The starting design is a nanobody (VHH) modelled against CutA1, a divalent ion tolerance protein from Methanobacteriaceae. The structures described here, and every effect on binding, come from computation rather than experiment. Residues are numbered sequentially along each chain, not by an antibody scheme.

Target sequence: MYSMVYITTSGGEESKKIAKTLLKEKLVACANIINNMESIYWWEGKLEEDVESILLVKTRSELVDKVIDKVREIHSYQTPCALEIQIKKGSPDYLAWLDDSLLK

Starting nanobody: EVQLQASGGGLVQPGGSLRLSCAASGINLSDLIMSWYRQAPGKQREVVATIARKGTIMYQDSVEGRFTISRDMAKNTVYLQMNSLKPEDTAVYFCNAFKDFWDNDNYWGQGTQVTVSS

The two are predicted to dock like this:
């Protein structure tokens, strides 16, 4: 079973820092970064607007907890967004490469 | 020079079995992600089974439970055991080796025909 983890960060430099750490520890196989994401949300009873970055990583589902733990450790936000999105299907050759890139 | 030599195709009745072999030379199997692909007439080539460098095995849904990919490191060879063959398994089968996404290097064997006739 394989999953994506959806992570939002304060900007592209934080996304790169987190991505490189996760990759070096072989907790994820790859990372995609999308900058200049407009974020609108409720905070303390008010609508807030920010510009953030999206960090999407791919990993084995069994590693997702370790990915989330590492993100919480190094993320600048006190309560960071790090959500699992399960991958229902993928091509065998891509998934094999993904698996080879991870711990174990 | 890296070369892949695929063999073992043939004509078989529905419900029959075949074993395909793909011998690698010029590179060590431990460095490769090895796949079997197939191409039926008028269709695109599709991956049917893959074995990762670290040994993880993946199958296309339509062949899972019937096909088994394996490798013999001493013979530098990957196999596809095909059981319970169906007419829809009729295709040219190709072995493929993939070393690294960064290099975009793919190595292909010659195809071997598998025909499942009713």
């Amino acid at each position: 079973m394989y999953s994506m983890v959806y992570i939002t960060t304060s900007g592209g430099e934080e996304s790169k820092k987190i991505a490189k750490t996760l990759l070096k520890e072989k907790l994820v196989a790859c990372a995609n970064i999308i900058n200049n994401m407009e974020s609108i949300y409720w905070w303390e009873g008010k609508l807030e607007e920010d510009v953030e970055s999206i960090l999407l990583v791919k990993t084995r589902s069994e590693l997702v907890d370790k990915v989330i733990d590492k993100v919480r450790e190094i993320h600048s936000y006190q309560t960071p967004c790090a959500l699992e999105i399960q991958i229902k299907k993928g091509s065998p050759d891509y998934l094999a490469w993904l698996d080879d890139s991870l711990l174990k | 020079e890296v070369q892949l030599q695929a063999s073992g195709g043939g004509l078989v009745q529905p419900g029959g079995s075949l074993r395909l072999s793909c011998a690698a030379s010029g590179i060590n199997l431990s460095d490769l992600i090895m796949s079997w692909y197939r191409q039926a007439p008028g269709k695109q080539r599709e991956v049917v089974a893959t074995i990762a460098r670290k040994g993880t095995i993946m199958y296309q849904d339509s062949v899972e439970g019937r096909f088994t990919i394996s490798r013999d490191m001493a013979k530098n060879t990957v196999y596809l055991q095909m059981n319970s063959l169906k007419p829809e398994d009729t295709a040219v089968y190709f072995c493929n080796a993939f070393k690294d996404f960064w290099d975009n290097d793919n190595y292909w064997g010659q195809g071997t025909q598998v025909t499942v006739s009713s």

The nanobody sits mainly on the target's helical stretch from Pro92 to Asp100. Its CDR1 residue Ile33 packs against target Ala96 and Trp97, and CDR3 Phe101 against Tyr94 and Trp97. In CDR2, Thr50, Ala52 and Met58 cover the area around target Pro92 and Ala96, while Arg53, Lys54 and Thr56 engage the target's Asp99 and Asp100. From the framework, Val47 rests on target Pro92 and Asp93, Tyr37 hydrogen-bonds to Asp93, and Asp61 forms a salt bridge with Lys89. All edits are to the nanobody, and each variant is compared with the current lead, initially this design.

## Variant 1: positions 53 and 54

Arg53Leu/Lys54Gly is computed to be strongly unfavorable. No reliable pose emerges. The original CDR2 pair held target Asp100 through backbone hydrogen bonds, packing and an Arg53 salt bridge. Leucine cannot pair charges and glycine loosens a loop, but their effects cannot be separated.

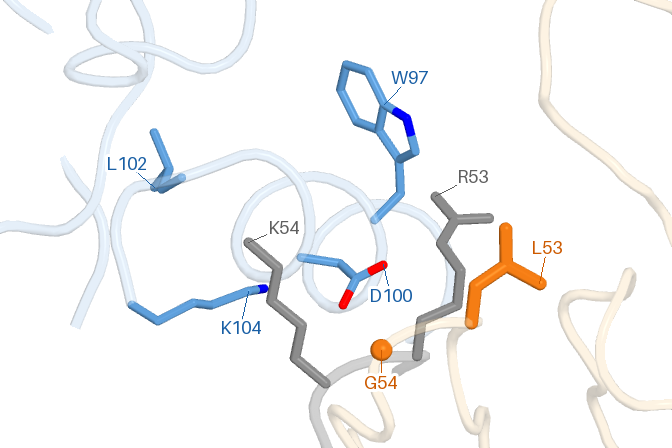
Arg53Leu/Lys54Gly near target Trp97, Asp100, Leu102 and Lys104, with old side chains gray, new ones orange and target residues blue. The close-ups each come from a single predicted structure, whose polar contacts are dashed; a bond that most other predictions lack is treated as absent in the text.

## Variant 2: positions 59 and 101

Tyr59Asn/Phe101Leu is computed to be neutral, so the lead stands. Binder position 59 only grazes target Pro92 either way, and leucine takes over phenylalanine's packing against target Tyr94 and Trp97. An aromatic ring appears dispensable there.

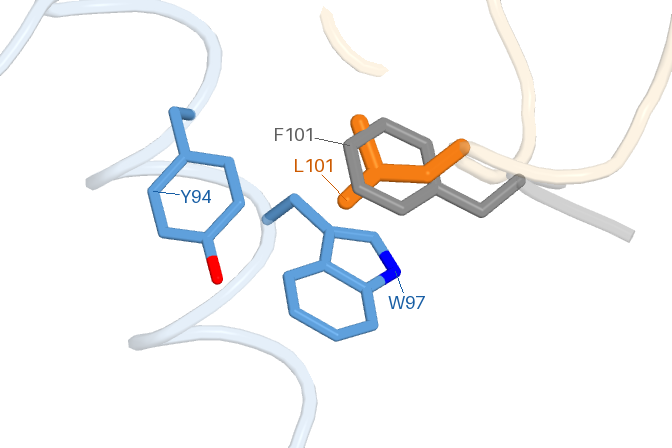
Phe101Leu beside target Tyr94 and Trp97.

## Variant 3: positions 35 and 58

For Ser35Lys/Met58Leu, the computed effect is highly unfavorable. The complex cannot be placed with confidence. Binder Met58 had lain across target Tyr2, Pro92 and Leu95, while Ser35 just brushed Asp93. Branched leucine may fit poorly, or lysine may crowd a small site.

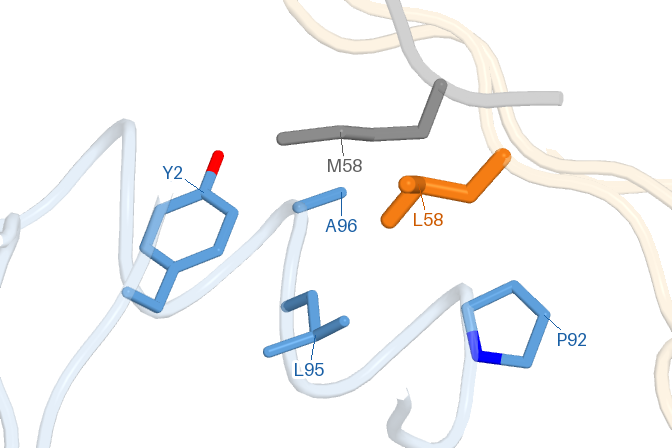
Met58Leu among target Tyr2, Pro92, Leu95 and Ala96.

## Variant 4: positions 33 and 101

Ile33Glu/Phe101Glu is computed to be very unfavorable, leaving no dependable pose. Both original side chains packed against target Trp97. Placing carboxylates on this nonpolar patch, in a helix already rich in aspartate, probably costs both desolvation and repulsion.

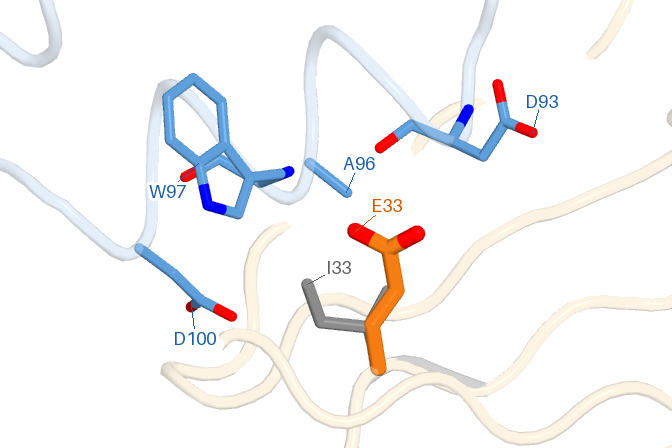
Ile33Glu, laid onto the earlier design's pose, with target Asp93, Ala96, Trp97 and Asp100.

## Variant 5: positions 50 and 101

Thr50Ala/Phe101Asn makes essentially no computed difference and is not kept. Binder Ala50 still packs against target Pro92 and Asp93, but loses Ala96 and the hydrogen bond to Asp93's backbone. Asn101 retains target Tyr94 alone. The contacts do not explain why these losses are tolerated.

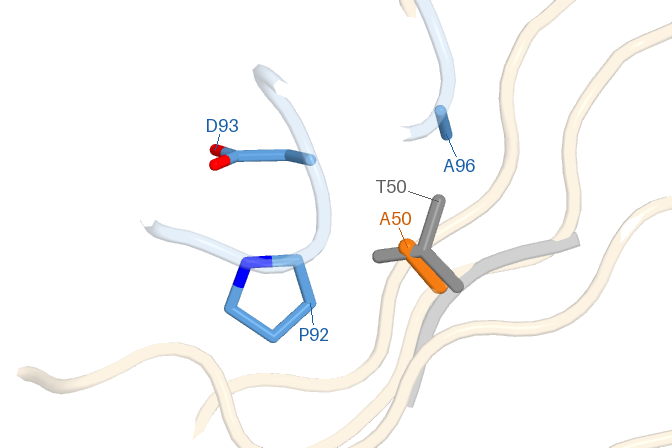
Thr50Ala beside target Pro92, Asp93 and Ala96.

## Variant 6: positions 56, 98 and 101

Computation rates Thr56Ser/Phe98Leu/Phe101Ser as sharply unfavorable. The pose becomes uncertain. All three side chains shrink: binder Thr56 had bonded to and packed against target Asp99, Phe98 had skimmed Trp97, and Phe101 had covered Tyr94 and Trp97. The combined loss of surface may be responsible.

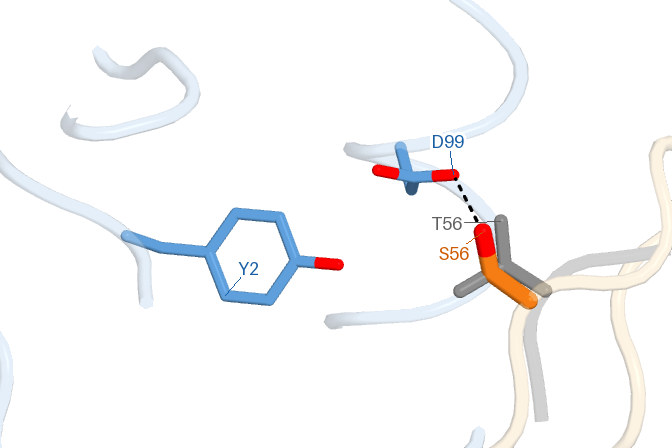
Thr56Ser near target Tyr2 and Asp99.

## Variant 7: positions 54 and 101

Lys54Ser/Phe101Pro is computed to be favorable and becomes the current lead. Binder Ser54 keeps the backbone hydrogen bond to target Asp100 and adds one from its hydroxyl, replacing lysine's packing and its bonds to the backbone of Asp100 and Leu102. Pro101 preserves packing against target Tyr94 and Trp97 and may stiffen CDR3. Either edit could supply the gain, which comes despite binder Thr56 no longer packing against target Asp99.

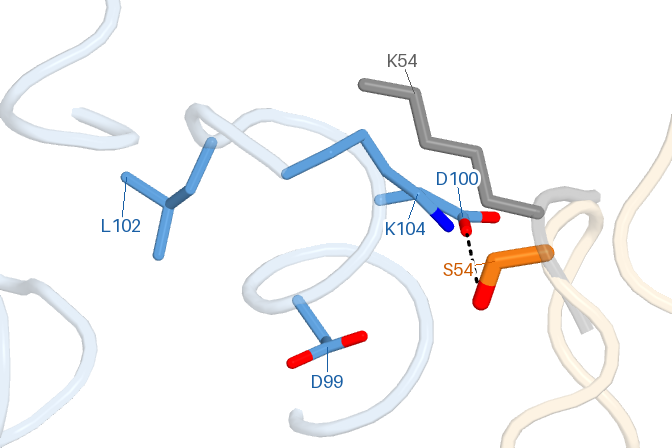
Lys54Ser near target Asp99, Asp100, Leu102 and Lys104.

## Variant 8: positions 53, 58 and 105

With Arg53Ile/Met58Phe/Asp105Glu, the computed change is favorable, and all three edits carry forward. Binder Phe58 covers target Tyr2, Pro92, Leu95 and Ala96, as methionine did, and also reaches Asp99. Ile53 keeps the backbone bond and packing with target Asp100, so the salt bridge is evidently not essential. Position 105 makes no persistent contact. The broader ring is a plausible but unisolated cause.

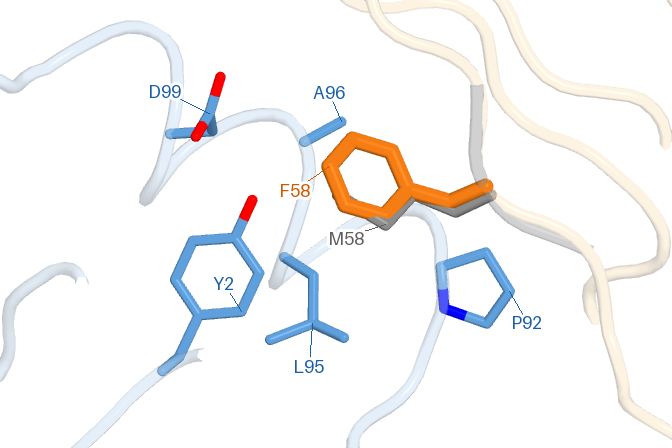
Met58Phe among target Tyr2, Pro92, Leu95, Ala96 and Asp99.

## Variant 9: positions 56 and 99

Thr56Lys/Lys99Leu is computed to be favorable, giving a new lead. Where binder Thr56 scarcely met target Asp99, lysine reaches it with a salt bridge and hydrogen-bonds to Tyr2, though it approaches the like-charged Arg60. Binder position 99 remains marginal to target Trp97, so the new polar contacts are the likelier explanation.

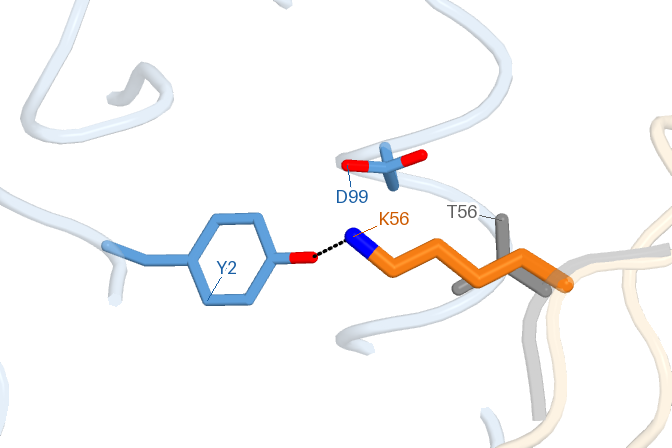
Thr56Lys beside target Tyr2 and Asp99.

## Variant 10: positions 33 and 99

Ile33Thr/Leu99Met is computed to be unfavorable and is discarded. Binder Thr33 only grazes target Ala96 and Asp100, where isoleucine packed against Ala96 and Trp97, and Met99 stays peripheral. Binder Thr50 and Ile53 also lose packing against target Ala96 and Asp100, respectively, suggesting that Ile33 helps seat CDR2.

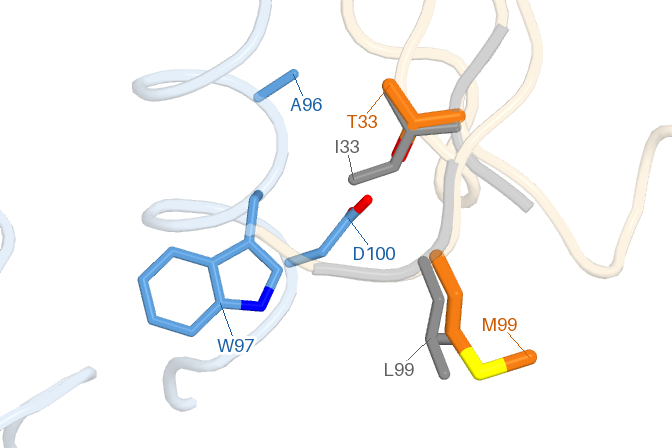
Ile33Thr/Leu99Met near target Ala96, Trp97 and Asp100.

## Variant 11: positions 58 and 99

An unfavorable result is computed for Phe58Leu/Leu99Phe. Binder Leu58 keeps target Pro92, Leu95 and Ala96 but falls short of Tyr2 and Asp99, while Phe99 hardly meets Trp97. Binder Lys56 now packs against target Asp99 and clears Arg60, but Thr50 loses Ala96. The reduced coverage at 58 probably matters most.

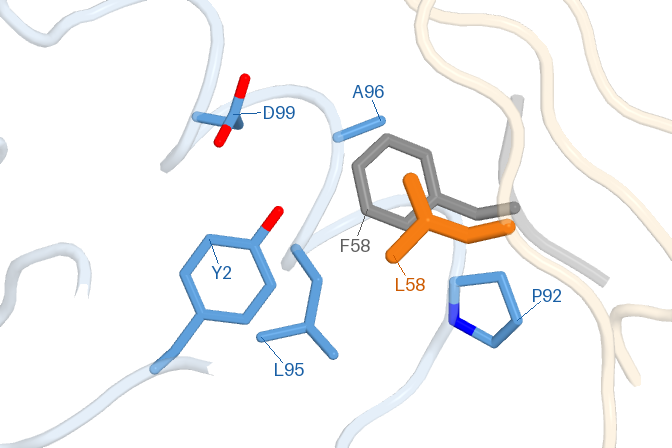
Phe58Leu among target Tyr2, Pro92, Leu95, Ala96 and Asp99.

## Variant 12: positions 58, 59 and 98

Phe58Ile/Tyr59Ile/Phe98Trp is computed to be unfavorable. Like leucine, binder Ile58 misses target Tyr2 and Asp99, and position 59 stays marginal. Binder Trp98 adds target Trp97 to its Asp93 contact and Lys56 packs against Asp99, but Ile33 loses Ala96. The added contacts apparently fail to compensate.

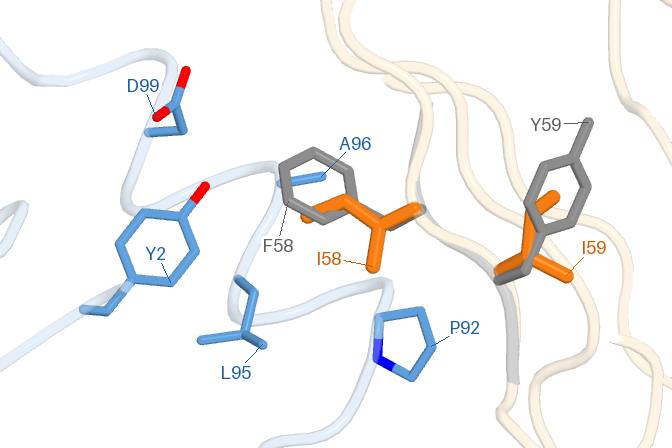
Phe58Ile/Tyr59Ile near target Tyr2, Pro92, Leu95, Ala96 and Asp99.

## Variant 13: positions 35 and 54

Ser35Glu/Ser54Lys is computed to be severely unfavorable. Binder Glu35 puts a negative charge beside target Asp93, which loses its contacts with binder Val47 and Thr50, although Lys56 gains packing against Asp99. Lys54 trades serine's hydroxyl bond for its original contacts with target Asp100 and Leu102. Since the starting design accommodated that lysine, repulsion at 35 is the stronger suspect.

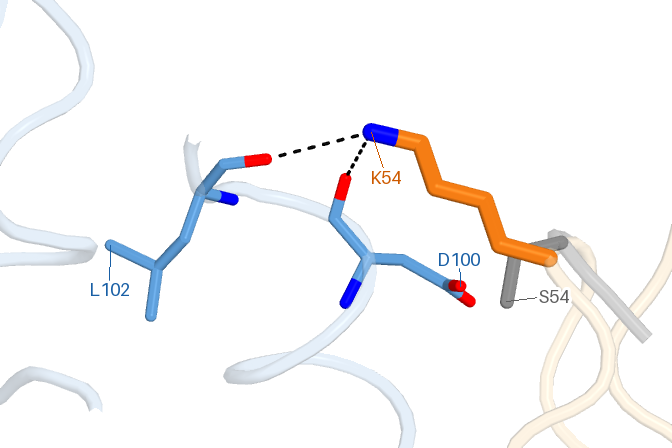
Ser54Lys beside target Asp100 and Leu102.

## Variant 14: positions 33 and 100

The computed outcome of Ile33Leu/Asp100Asn is unfavorable. Binder Leu33 still packs against target Ala96 and Trp97, and binder Asn100 meets Trp97 as the aspartate did. These unchanged contacts leave the decline unexplained.

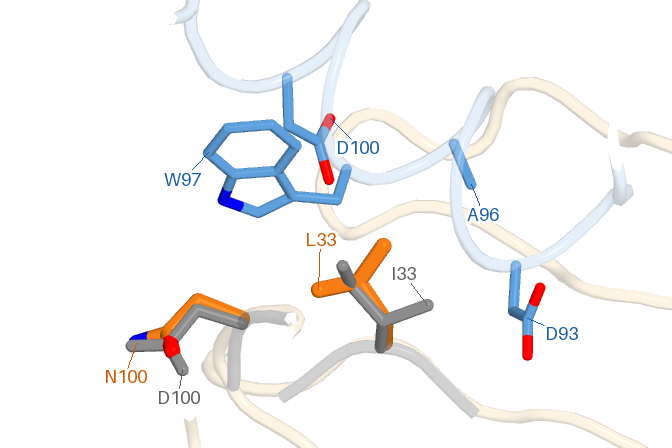
Ile33Leu/Asp100Asn near target Asp93, Ala96, Trp97 and Asp100.

## Variant 15: positions 58 and 101

Phe58Val/Pro101Phe is computed to be heavily unfavorable, with no trustworthy pose. Valine is probably too short to span target Tyr2 and the helix as binder Phe58 did. Phe101 was compatible with the starting pose, though losing proline against target Tyr94 and Trp97 may contribute.

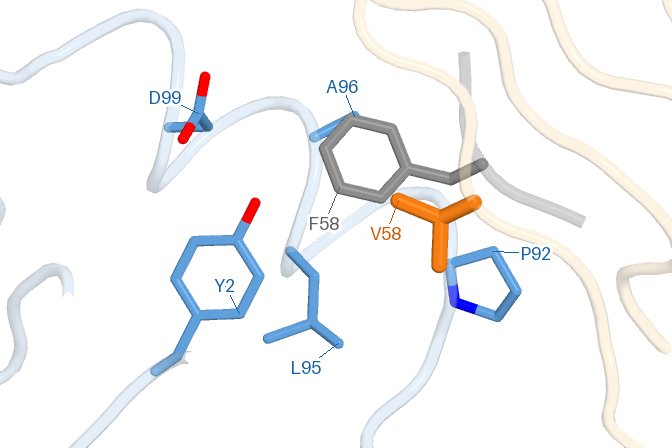
Phe58Val among target Tyr2, Pro92, Leu95, Ala96 and Asp99.

## Variant 16: positions 58 and 98

For Phe58Leu/Phe98Leu, computation gives a strongly unfavorable result. Binder Leu58 again misses target Tyr2 and Asp99, with Lys56 gaining packing against Asp99 and Thr50 losing Ala96. In addition, binder Leu98 gives up target Asp93 and Pro101 loses Tyr94. The larger drop than in variant 11 suggests that Phe98 supports CDR3's placement.

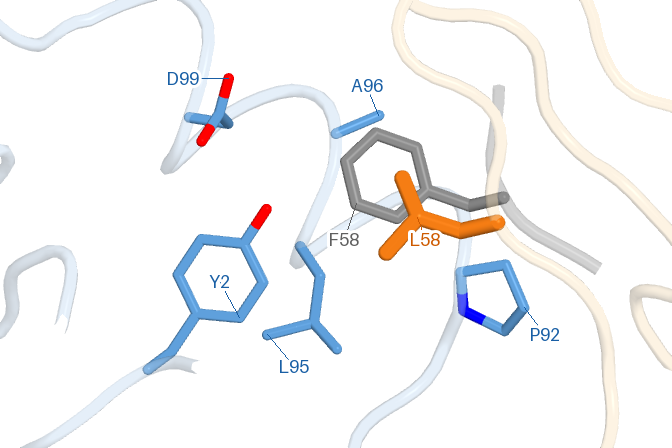
Phe58Leu with target Tyr2, Pro92, Leu95, Ala96 and Asp99.

## Variant 17: positions 53 and 101

Ile53Val/Pro101His is computed to be unfavorable. Binder Val53 retains the backbone bond and packing with target Asp100, and His101 still lies against Tyr94 and Trp97. The contacts offer no explanation; reduced bulk at 53 or a looser CDR3 are possibilities.

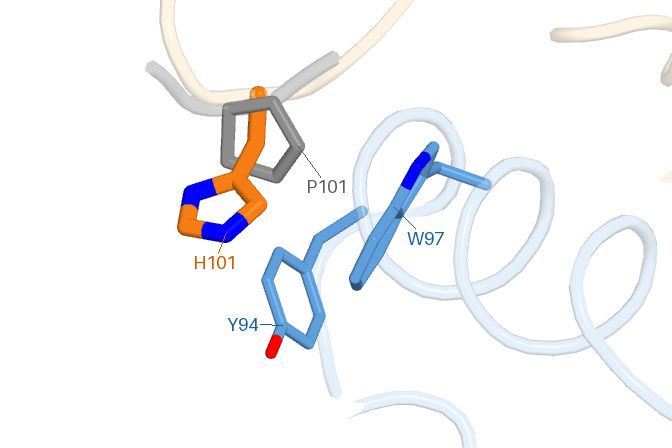
Pro101His beside target Tyr94 and Trp97.

## Variant 18: positions 58, 101 and 102

Phe58His/Pro101Tyr/Trp102Arg is computed to be markedly unfavorable. Binder His58 gains a hydrogen bond to target Tyr2 but loses Asp99 and brings a polar ring onto largely nonpolar surface. Tyr101 keeps proline's partners, whereas Arg102 abandons tryptophan's packing against target Trp97. Any of the three edits may contribute.

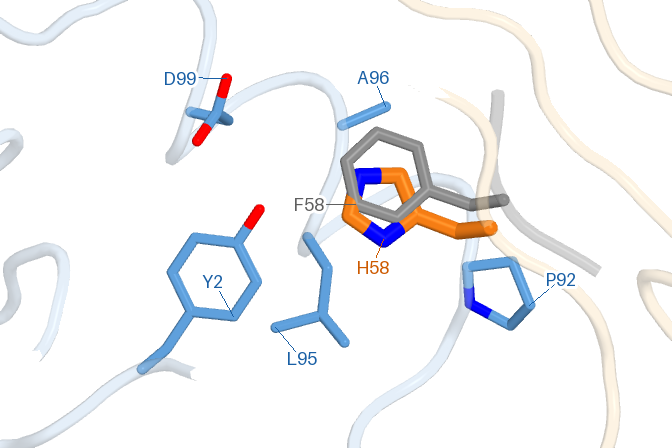
Phe58His among target Tyr2, Pro92, Leu95, Ala96 and Asp99.

## The final design and the target's preferences

Variant 9 is the best design overall, carrying Arg53Ile/Lys54Ser/Thr56Lys/Met58Phe/Lys99Leu/Phe101Pro/Asp105Glu. It is computed to be far more favorable than the start, with a confidently predicted interface.

Final nanobody: EVQLQASGGGLVQPGGSLRLSCAASGINLSDLIMSWYRQAPGKQREVVATIAISGKIFYQDSVEGRFTISRDMAKNTVYLQMNSLKPEDTAVYFCNAFLDPWDNENYWGQGTQVTVSS

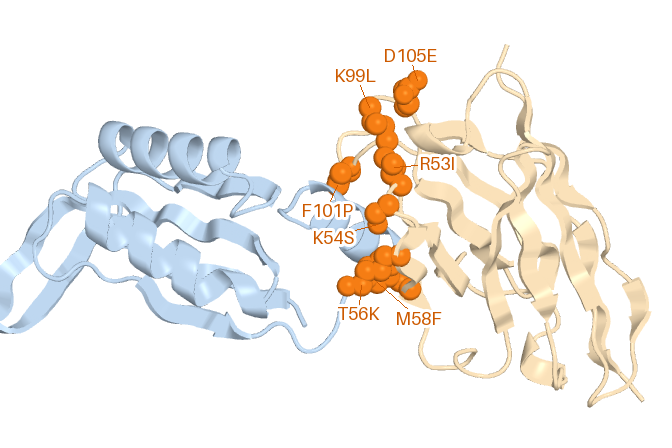
The final complex, with the target pale blue, the binder pale orange and side chains differing from the start as orange spheres.

The predictions favor nonpolar cover along the target's helix, with polar partners for its aspartates. Because edits came in groups, individual preferences remain inferences. Binder position 58 appears to want phenylalanine, spanning target Tyr2, Pro92, Leu95, Ala96 and Asp99, and position 33 isoleucine, against Ala96 and Trp97. In CDR3, the favored arrangement puts Phe98 on target Asp93, Trp102 on Trp97, and Pro101 on Tyr94 and Trp97, although 101 accepted leucine and asparagine early on.

At the helix's far end, the predictions favor binder Lys56 for target Asp99 and Tyr2, and Ile53 with a small hydrogen-bond donor, Ser54, for target Asp100. The framework contacts of Tyr37, Val47 and Asp61 are present in both the starting and final designs but were never edited. The models argue against charged replacements for binder Ser35, acidic side chains facing target Trp97, smaller or polar substitutes for Phe58, and shrinking Phe98.